Mutating a minibinder against an Ltp family lipoprotein

The starting design was a 68-residue minibinder that laid two helices across an Ltp family lipoprotein from Oribacterium sinus. Its first helix ran from the target's Asp43, past Met48 and Tyr91, to an acidic patch around Glu138. Its second crossed the target's Phe109, Met58 and Val61. All structures and binding changes here are a computer model's predictions, not laboratory observations.

Target sequence: MDSKEMSKNSVSTGKESSKEETTKPPLESLNENQAQAIQTAKDYLDTMHLSQTELLQMLSVENIDSEDAKFALEYLNIDWNQEARKKAKEYCKHKIGFSKEKLKAQLLFDHFTEEEADFAVSHINVNWIEQAEIVAKEYMEDGVISKEDLIDALMNEGFTKKEAEKASLRSFKKSK

Starting binder: MLTRKERFALFQELLLEFLKELRKSSRRSGDDEFFFAVQSAVKSALIKLLQKGSGEEVYEFAKELLEV

Folding the sequences together gives this model.
């Protein structure tokens, strides 16, 4: 009924000067700082998969006021579990050679919450044996010649015994 | 000139390449605390470089530092 927030109606509401409390306004009705914060956050999310803490840090680096940054994140209604999952998948796709355990540690370092990191490592479609093979190749290039030693090294990297055994077998087979 | 999103994407790719090389080195030492400490320092330095110039300049600089 009383929608004085018709932002296109200038605030020169000489007779009605009340502020309106509203739900989420349309984008074109936001002030310039709010619109800039939203667009900058979108640009980061489209190119990087950041935790909430890291995104706020990057917005601060962009000289966006903390209140506008928080407004932008609420406006965008970001699913942080999905951002963690995307980051986890990006790490594995980049062929760094992560075990599930070490990938969770990396996500926690990126300031994802424990819940977000657990969700991520449980909801990516990653072949952990292939990740172990990446690491196995590195150990063999460094001179590891014993299958038993390679299995031990892979388990120290956080791979399960089954993953380490399979990756070691495949890696010695390929090295011939 | 690169757009802002292109600079962010380039910066992210450089961080991923750095992380890959750092993880290899960390495996040889077995020291995860050292790995995370170095990652934190390099990430902080790259963010400062991003603030000072275009993403293209940051990319070329980081590429020279990371290539062997």
């Amino acid at each position: 009924m009383d929608s004085k927030e018709m932002s296109k109606n200038s605030v020169s509401t000489g007779k009605e000067s009340s502020k309106e409390e509203t739900t989420k306004p349309p984008l074109e009705s936001l002030n310039e700082n709010q619109a800039q914060a939203i667009q900058t956050a979108k640009d980061y999310l489209d190119t990087m998969h950041l935790s909430q803490t890291e995104l706020l840090q990057m917005l601060s680096v962009e000289n966006i006021d903390s209140e506008d940054a928080k407004f932008a994140l609420e406006y965008l209604n970001i699913d942080w579990n999905q951002e963690a999952r995307k980051k986890a998948k990006e790490y594995c796709k980049h062929k760094i050679g992560f075990s599930k355990e070490k990938l969770k540690a990396q996500l926690l370092f990126d300031h994802f919450t424990e819940e977000e990191a657990d969700f991520a490592v449980s909801h990516i479609n990653v072949n952990w044996i292939e990740q172990a093979e990446i690491v196995a190749k590195e150990y063999m290039e460094d001179g590891v010649i014993s299958k038993e030693d390679l299995i031990d090294a892979l388990m120290n990297e956080g791979f399960t015994k089954k993953e380490a055994e399979k990756a070691s077998l495949r890696s010695f087979k390929k090295s011939k | 000139m690169l757009t802002r999103k292109e600079r962010f994407a380039l910066f992210q790719e450089l961080l991923l390449e750095f992380l890959k090389e750092l993880r290899k080195s960390s495996r040889r030492s077995g020291d995860d605390e050292f790995f995370f400490a170095v990652q934190s320092a390099v990430k902080s330095a790259l963010i400062k470089l991003l603030q000072k110039g275009s993403g293209e300049e940051v990319y070329e600089f980081a590429k020279e530092l990371l290539e062997v």

Each mutant was built from and compared with the best binder so far, called the parent.

With tyrosine in place of the binder's Phe36, predicted binding was improved. Phenylalanine had touched the target's Ala105, Gln106 and Phe109, whereas tyrosine kept only Phe109. The contacts do not explain the gain, though a hydroxyl may suit a partly exposed ring. This mutant became the parent.

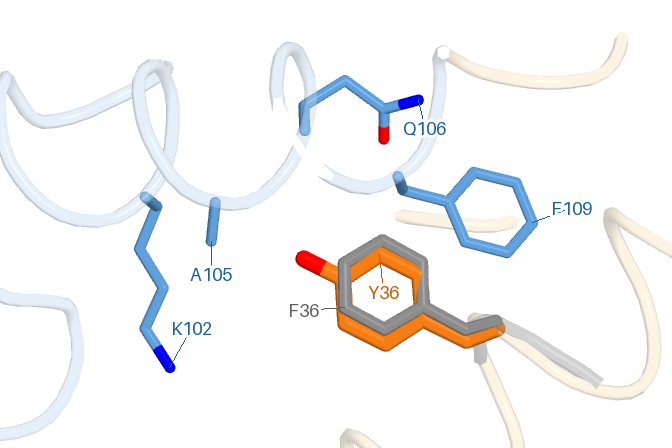
Tyrosine in place of Phe36 near the target's Ala105, Gln106 and Phe109, with the old side chain gray, the new one orange and target residues blue. Dashes in these pictures mark polar contacts in a single prediction; the text goes by what most predictions agree on, which may be fewer bonds.

Glutamate in place of Lys5, valine in place of Ala9 and leucine in place of Ile47 came out behind in the prediction. Position 5 lost its salt bridge to the target's Asp46, and a negative charge was probably unwelcome there. Valine found no steady partner, while leucine shifted from the target's Val61 to Met48 and Met58.

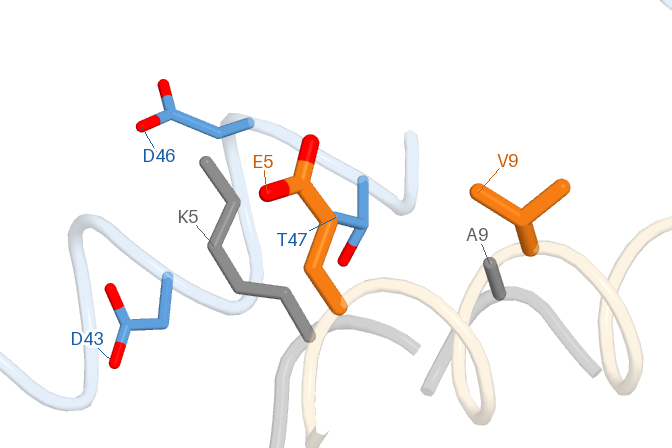
Glutamate in place of Lys5 and valine in place of Ala9, near the target's Asp43, Asp46 and Thr47.

The next mutant had phenylalanine in place of both Leu19 and Lys43, plus methionine in place of Leu50, and the modelled interface deteriorated. Leu19 had nestled among the target's Tyr91, Ile96, Phe98 and Gln106, but the ring, perhaps too bulky, made no steady contact. Position 43 also gave up salt bridges to the target's Glu54 and Asp110. Methionine's closer contact with the target's Met58 and Val61 evidently did not compensate.

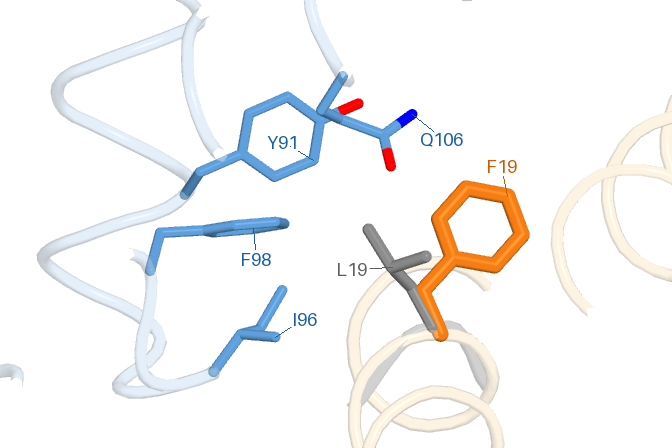
Phenylalanine in place of Leu19, with the target's Tyr91, Ile96, Phe98 and Gln106.

Tyrosine in place of Gln12, histidine in place of Leu16 and aspartate in place of Gln51 were predicted to diminish binding sharply. Positions 12 and 16 both lost the target's Glu90, to which glutamine had hydrogen-bonded. Aspartate still touched the target's Val61, a nonpolar partner poorly suited to a charge. Farther off, the binder's Arg4 let go of the target's Thr40 and Asp43.

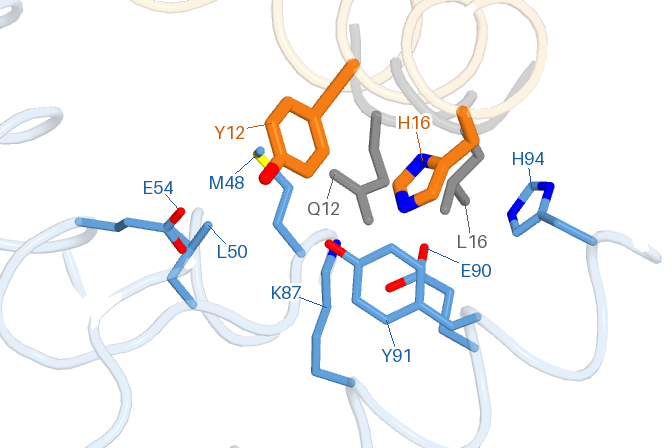
Histidine in place of Leu16 and tyrosine in place of Gln12, around the target's Met48, Glu90, Tyr91 and His94.

Arginine in place of Leu16, on its own, greatly reduced predicted binding. Leucine had rested against the target's Glu90, Tyr91 and His94. Arginine kept only His94 and formed no salt bridge with Glu90, suggesting that a snug nonpolar fit mattered more here than an opposite charge.

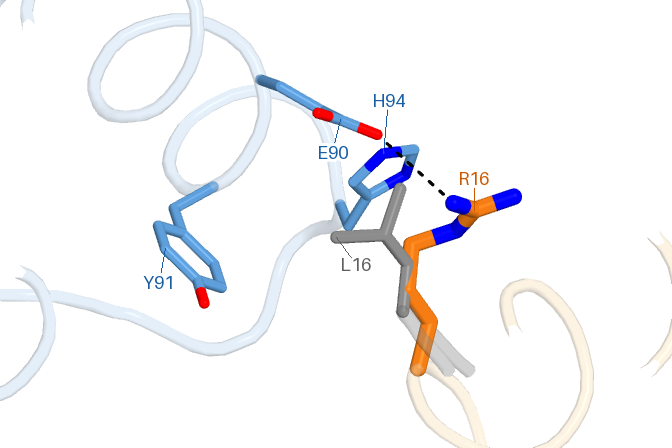
Arginine in place of Leu16, beside the target's Glu90, Tyr91 and His94.

With lysine in place of Gln12, aspartate in place of Glu13 and alanine in place of Leu16, the modelled interface deteriorated badly. Lysine did form a salt bridge with the target's Glu90, but aspartate dropped a hydrogen bond to His94, and little alanine reached neither Glu90 nor Tyr91. Losing leucine was again a plausible cause, though not isolated here.

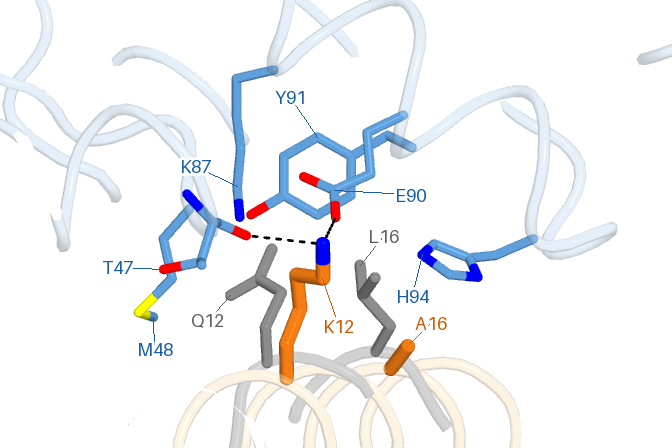
Lysine in place of Gln12 and alanine in place of Leu16, near the target's Thr47, Glu90, Tyr91 and His94.

Arginine in place of Gln39 came out far behind in the prediction. It stayed against the target's Phe109 and exchanged a hydrogen bond to Gln106 for one to Tyr91 and a salt bridge to Asp110. That looks like a fair trade, so the contacts leave the drop unexplained. Confining a long, charged side chain may have been costly.

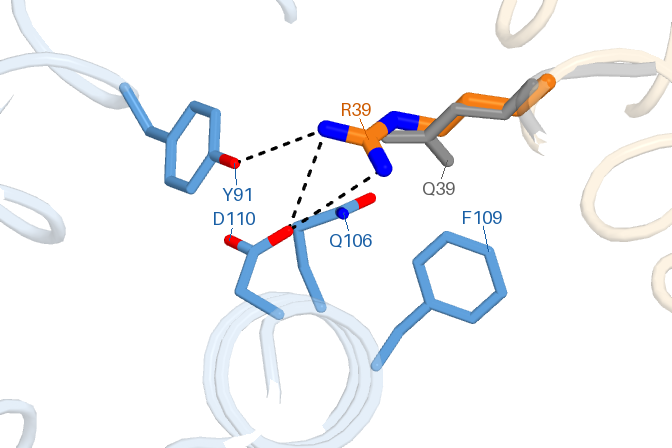
Arginine in place of Gln39, among the target's Tyr91, Gln106, Phe109 and Asp110.

Arginine in place of Glu13, leucine in place of Lys20 and tyrosine in place of Arg27 were predicted to diminish binding greatly. Arg27 had hydrogen-bonded to the target's backbone at Ile96 and Gly97 and formed salt bridges with Glu138 and Glu157. Tyrosine stayed against the target but lost those bonds, probably a major cost. Position 13 also lost the target's His94, while leucine preserved the contact with Ile96.

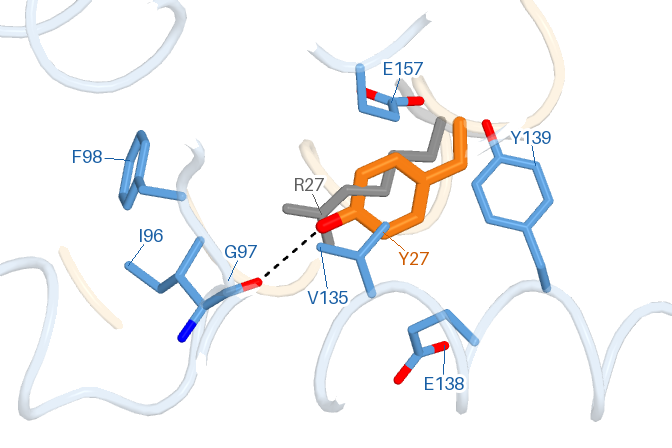
Tyrosine in place of Arg27, with the target's Ile96, Gly97, Glu138 and Glu157.

Isoleucine in place of Phe8, lysine in place of Arg23 and leucine in place of Gln51 improved the modelled interface. Isoleucine kept the target's Asp43, Tyr44 and Thr47 and traded Glu62 for Met48, a better match for a hydrocarbon side chain. Lysine added the target's Phe98, leucine only grazed the Val61 area, and the binder's Arg4 gained a salt bridge to the target's Glu62. No single mutation could be credited, and all were carried into the new parent.

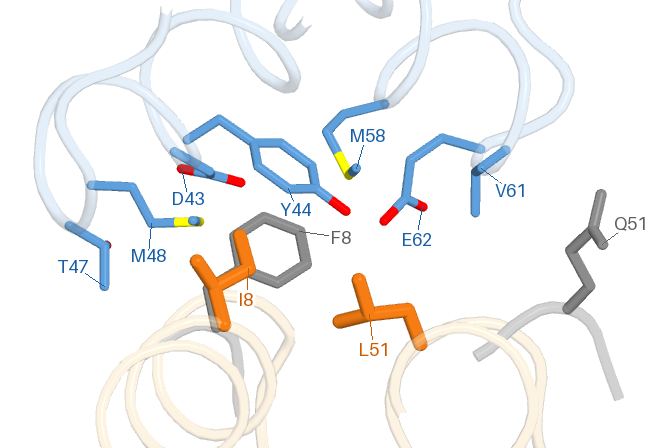
Isoleucine in place of Phe8 and leucine in place of Gln51, near the target's Tyr44, Met48, Met58 and Val61.

Predicted binding was reduced with alanine in place of Lys5 and phenylalanine in place of both Arg27 and Tyr36. Alanine lost hold of the target, and the ring at 27 lay against Glu138 and Glu157 without arginine's salt bridges or hydrogen bonds. Position 36 regained its old contacts, but that reversed a mutation the model had favored.

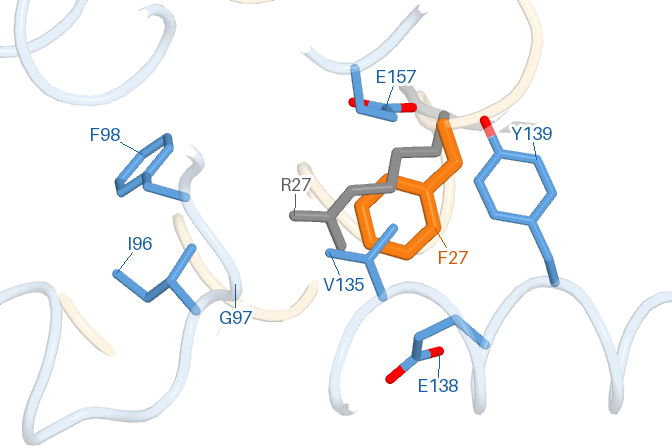
Phenylalanine in place of Arg27, facing the target's Val135, Glu138, Tyr139 and Glu157.

Threonine in place of Lys5 left predicted binding essentially unchanged, and the parent stayed. The salt bridge to the target's Asp46 disappeared, leaving only light contact with Asp43 and Thr47. That bridge apparently contributed little, as is common for charge pairs exposed to water.

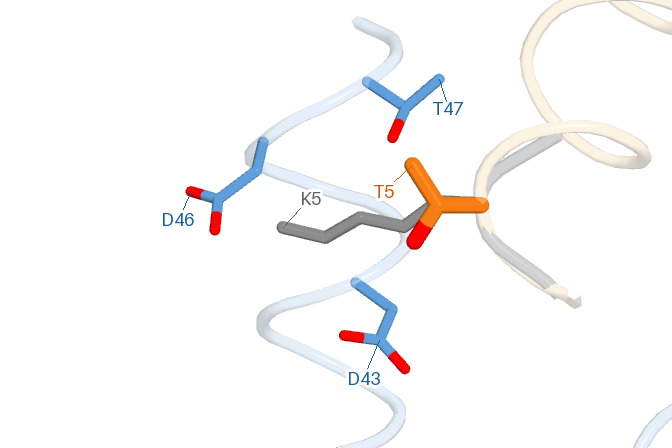
Threonine in place of Lys5, beside the target's Asp43, Asp46 and Thr47.

Lysine in place of Arg4, isoleucine in place of Lys5 and asparagine in place of Gln12 came out about level in the prediction and were not kept. Position 4 held the target's Glu62 but released Thr40 and Asp43, and isoleucine touched only Asp43. Asparagine, a shorter amide, preserved glutamine's contact with the target's Met48 and its hydrogen bond to Glu90.

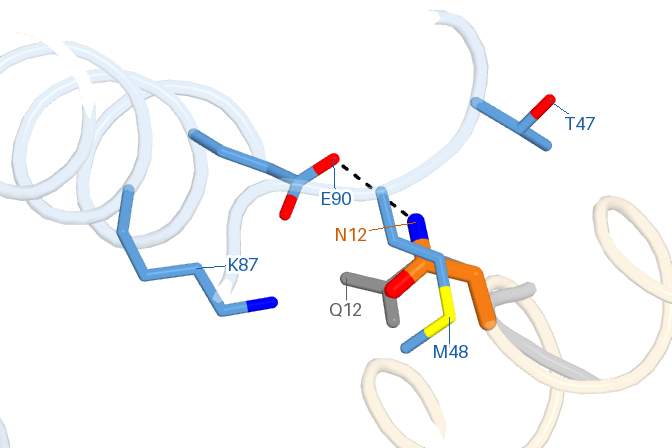
Asparagine in place of Gln12, with the target's Thr47, Met48, Lys87 and Glu90.

Asparagine in place of Gln12, this time with glutamate in place of Asp32 and phenylalanine in place of Leu51, was predicted to boost binding. Asparagine now hydrogen-bonded to the target's Lys87 as well as Glu90, and glutamate maintained the salt bridge to Lys102. Phenylalanine settled onto the target's Met58 and Val61, nonpolar surface that leucine had only brushed. Any of these could have helped, and the mutant became the parent.

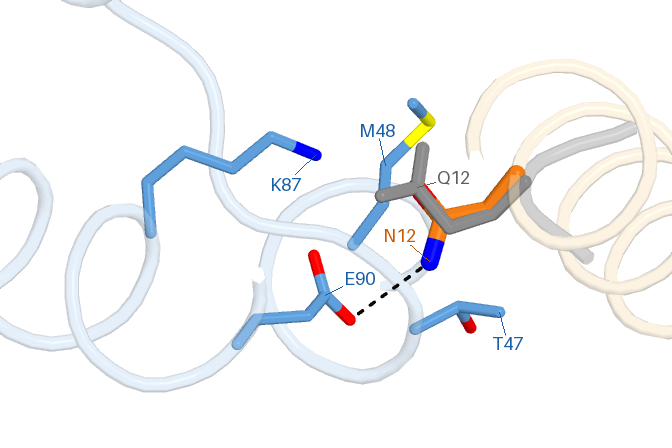
Asparagine in place of Gln12, near the target's Met48, Lys87 and Glu90.

The modelled interface deteriorated with lysine in place of Phe11, glutamine in place of Tyr36 and histidine in place of Gln39. Lysine abandoned the target's Met48 and Met58, glutamine scarcely reached Phe109, and histidine lacked the hydrogen bond to Gln106. Removing aromatic rings from nonpolar partners probably contributed.

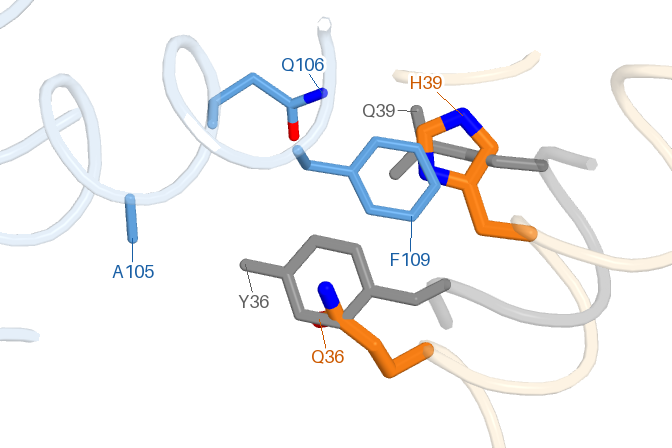
Histidine in place of Gln39 and glutamine in place of Tyr36, by the target's Ala105, Gln106 and Phe109.

Leucine in place of Asn12 reduced predicted binding steeply. The model could not place this mutant reliably, so its contacts are unknown. Leucine is close to asparagine in size but cannot hydrogen-bond to the target's Lys87 or Glu90, which suggests that this site needed polarity.

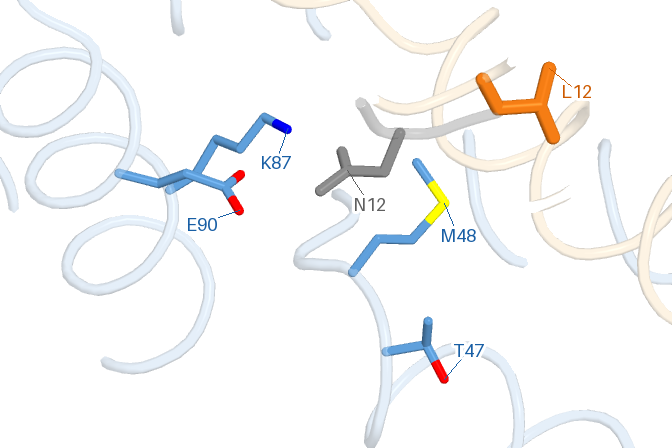
Leucine in place of Asn12, overlaid on the parent's pose near the target's Met48, Lys87 and Glu90.

Aspartate in place of Glu17, glutamate in place of Lys20 and leucine in place of Phe51 came out behind in the prediction. The shorter aspartate hardly met the target's His94, and position 20 moved from His94 and Ile96 to Lys95. Leucine kept the target's Val61 but traded Met58 for Glu62, and the binder's Phe11 lost Met58 too.

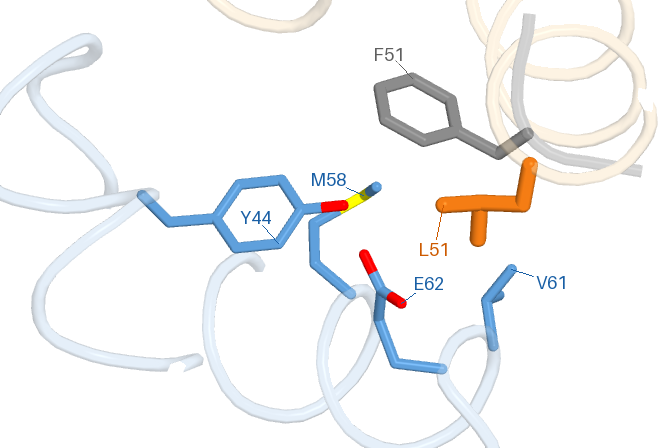
Leucine in place of Phe51, with the target's Tyr44, Met58, Val61 and Glu62.

Lysine in place of Arg4, again with aspartate in place of Glu17 and leucine in place of Phe51, was predicted to diminish binding. Lysine retained only the target's Glu62, and aspartate did hydrogen-bond to His94 this time. The binder's positions 11 and 51 once more lost the target's Met58, a shared loss that points to the ring at 51 without proving its role.

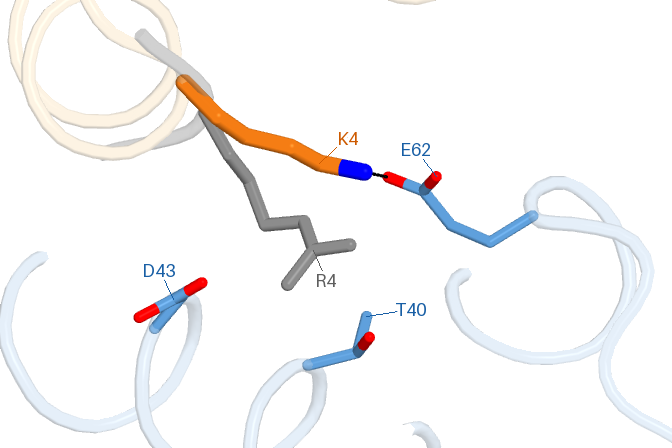
Lysine in place of Arg4, near the target's Thr40, Asp43 and Glu62.

The best design overall was therefore the last parent, carrying Ile8, Asn12, Lys23, Glu32, Tyr36 and Phe51. It came out far ahead of the start in the prediction, with a confidently modelled interface.

Final binder: MLTRKERIALFNELLLEFLKELKKSSRRSGDEEFFYAVQSAVKSALIKLLFKGSGEEVYEFAKELLEV

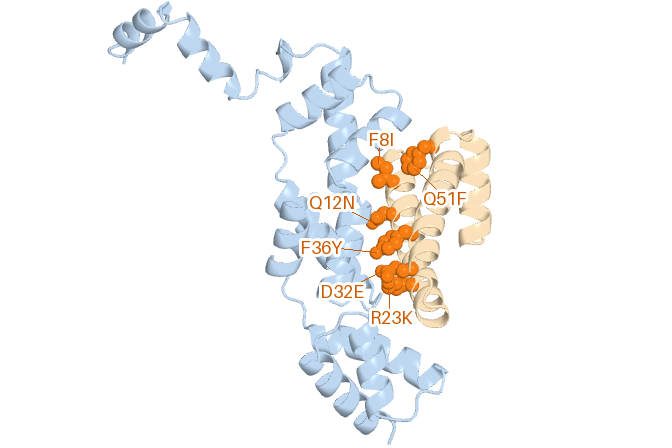
The final complex, with the target pale blue, the binder pale orange and side chains that differ from the start as orange spheres.

For this target, the predictions favor leucine at binder position 16 against the target's Tyr91 and His94, a hydrogen-bonding amide at 12 facing Glu90, glutamine at 39 beside Gln106, and tyrosine at 36 against Phe109. Evidence from combined mutations also supports arginine at binder position 27 for the target's Glu138 and Glu157, leucine at 19 beside Phe98, and nonpolar side chains at 8, 11 and 51 over Met48, Met58 and Val61. Binder position 5 appears more forgiving. The predictions argue against arginine at 16 or 39, leucine at 12 and, less directly, aromatic rings at 19 or 27.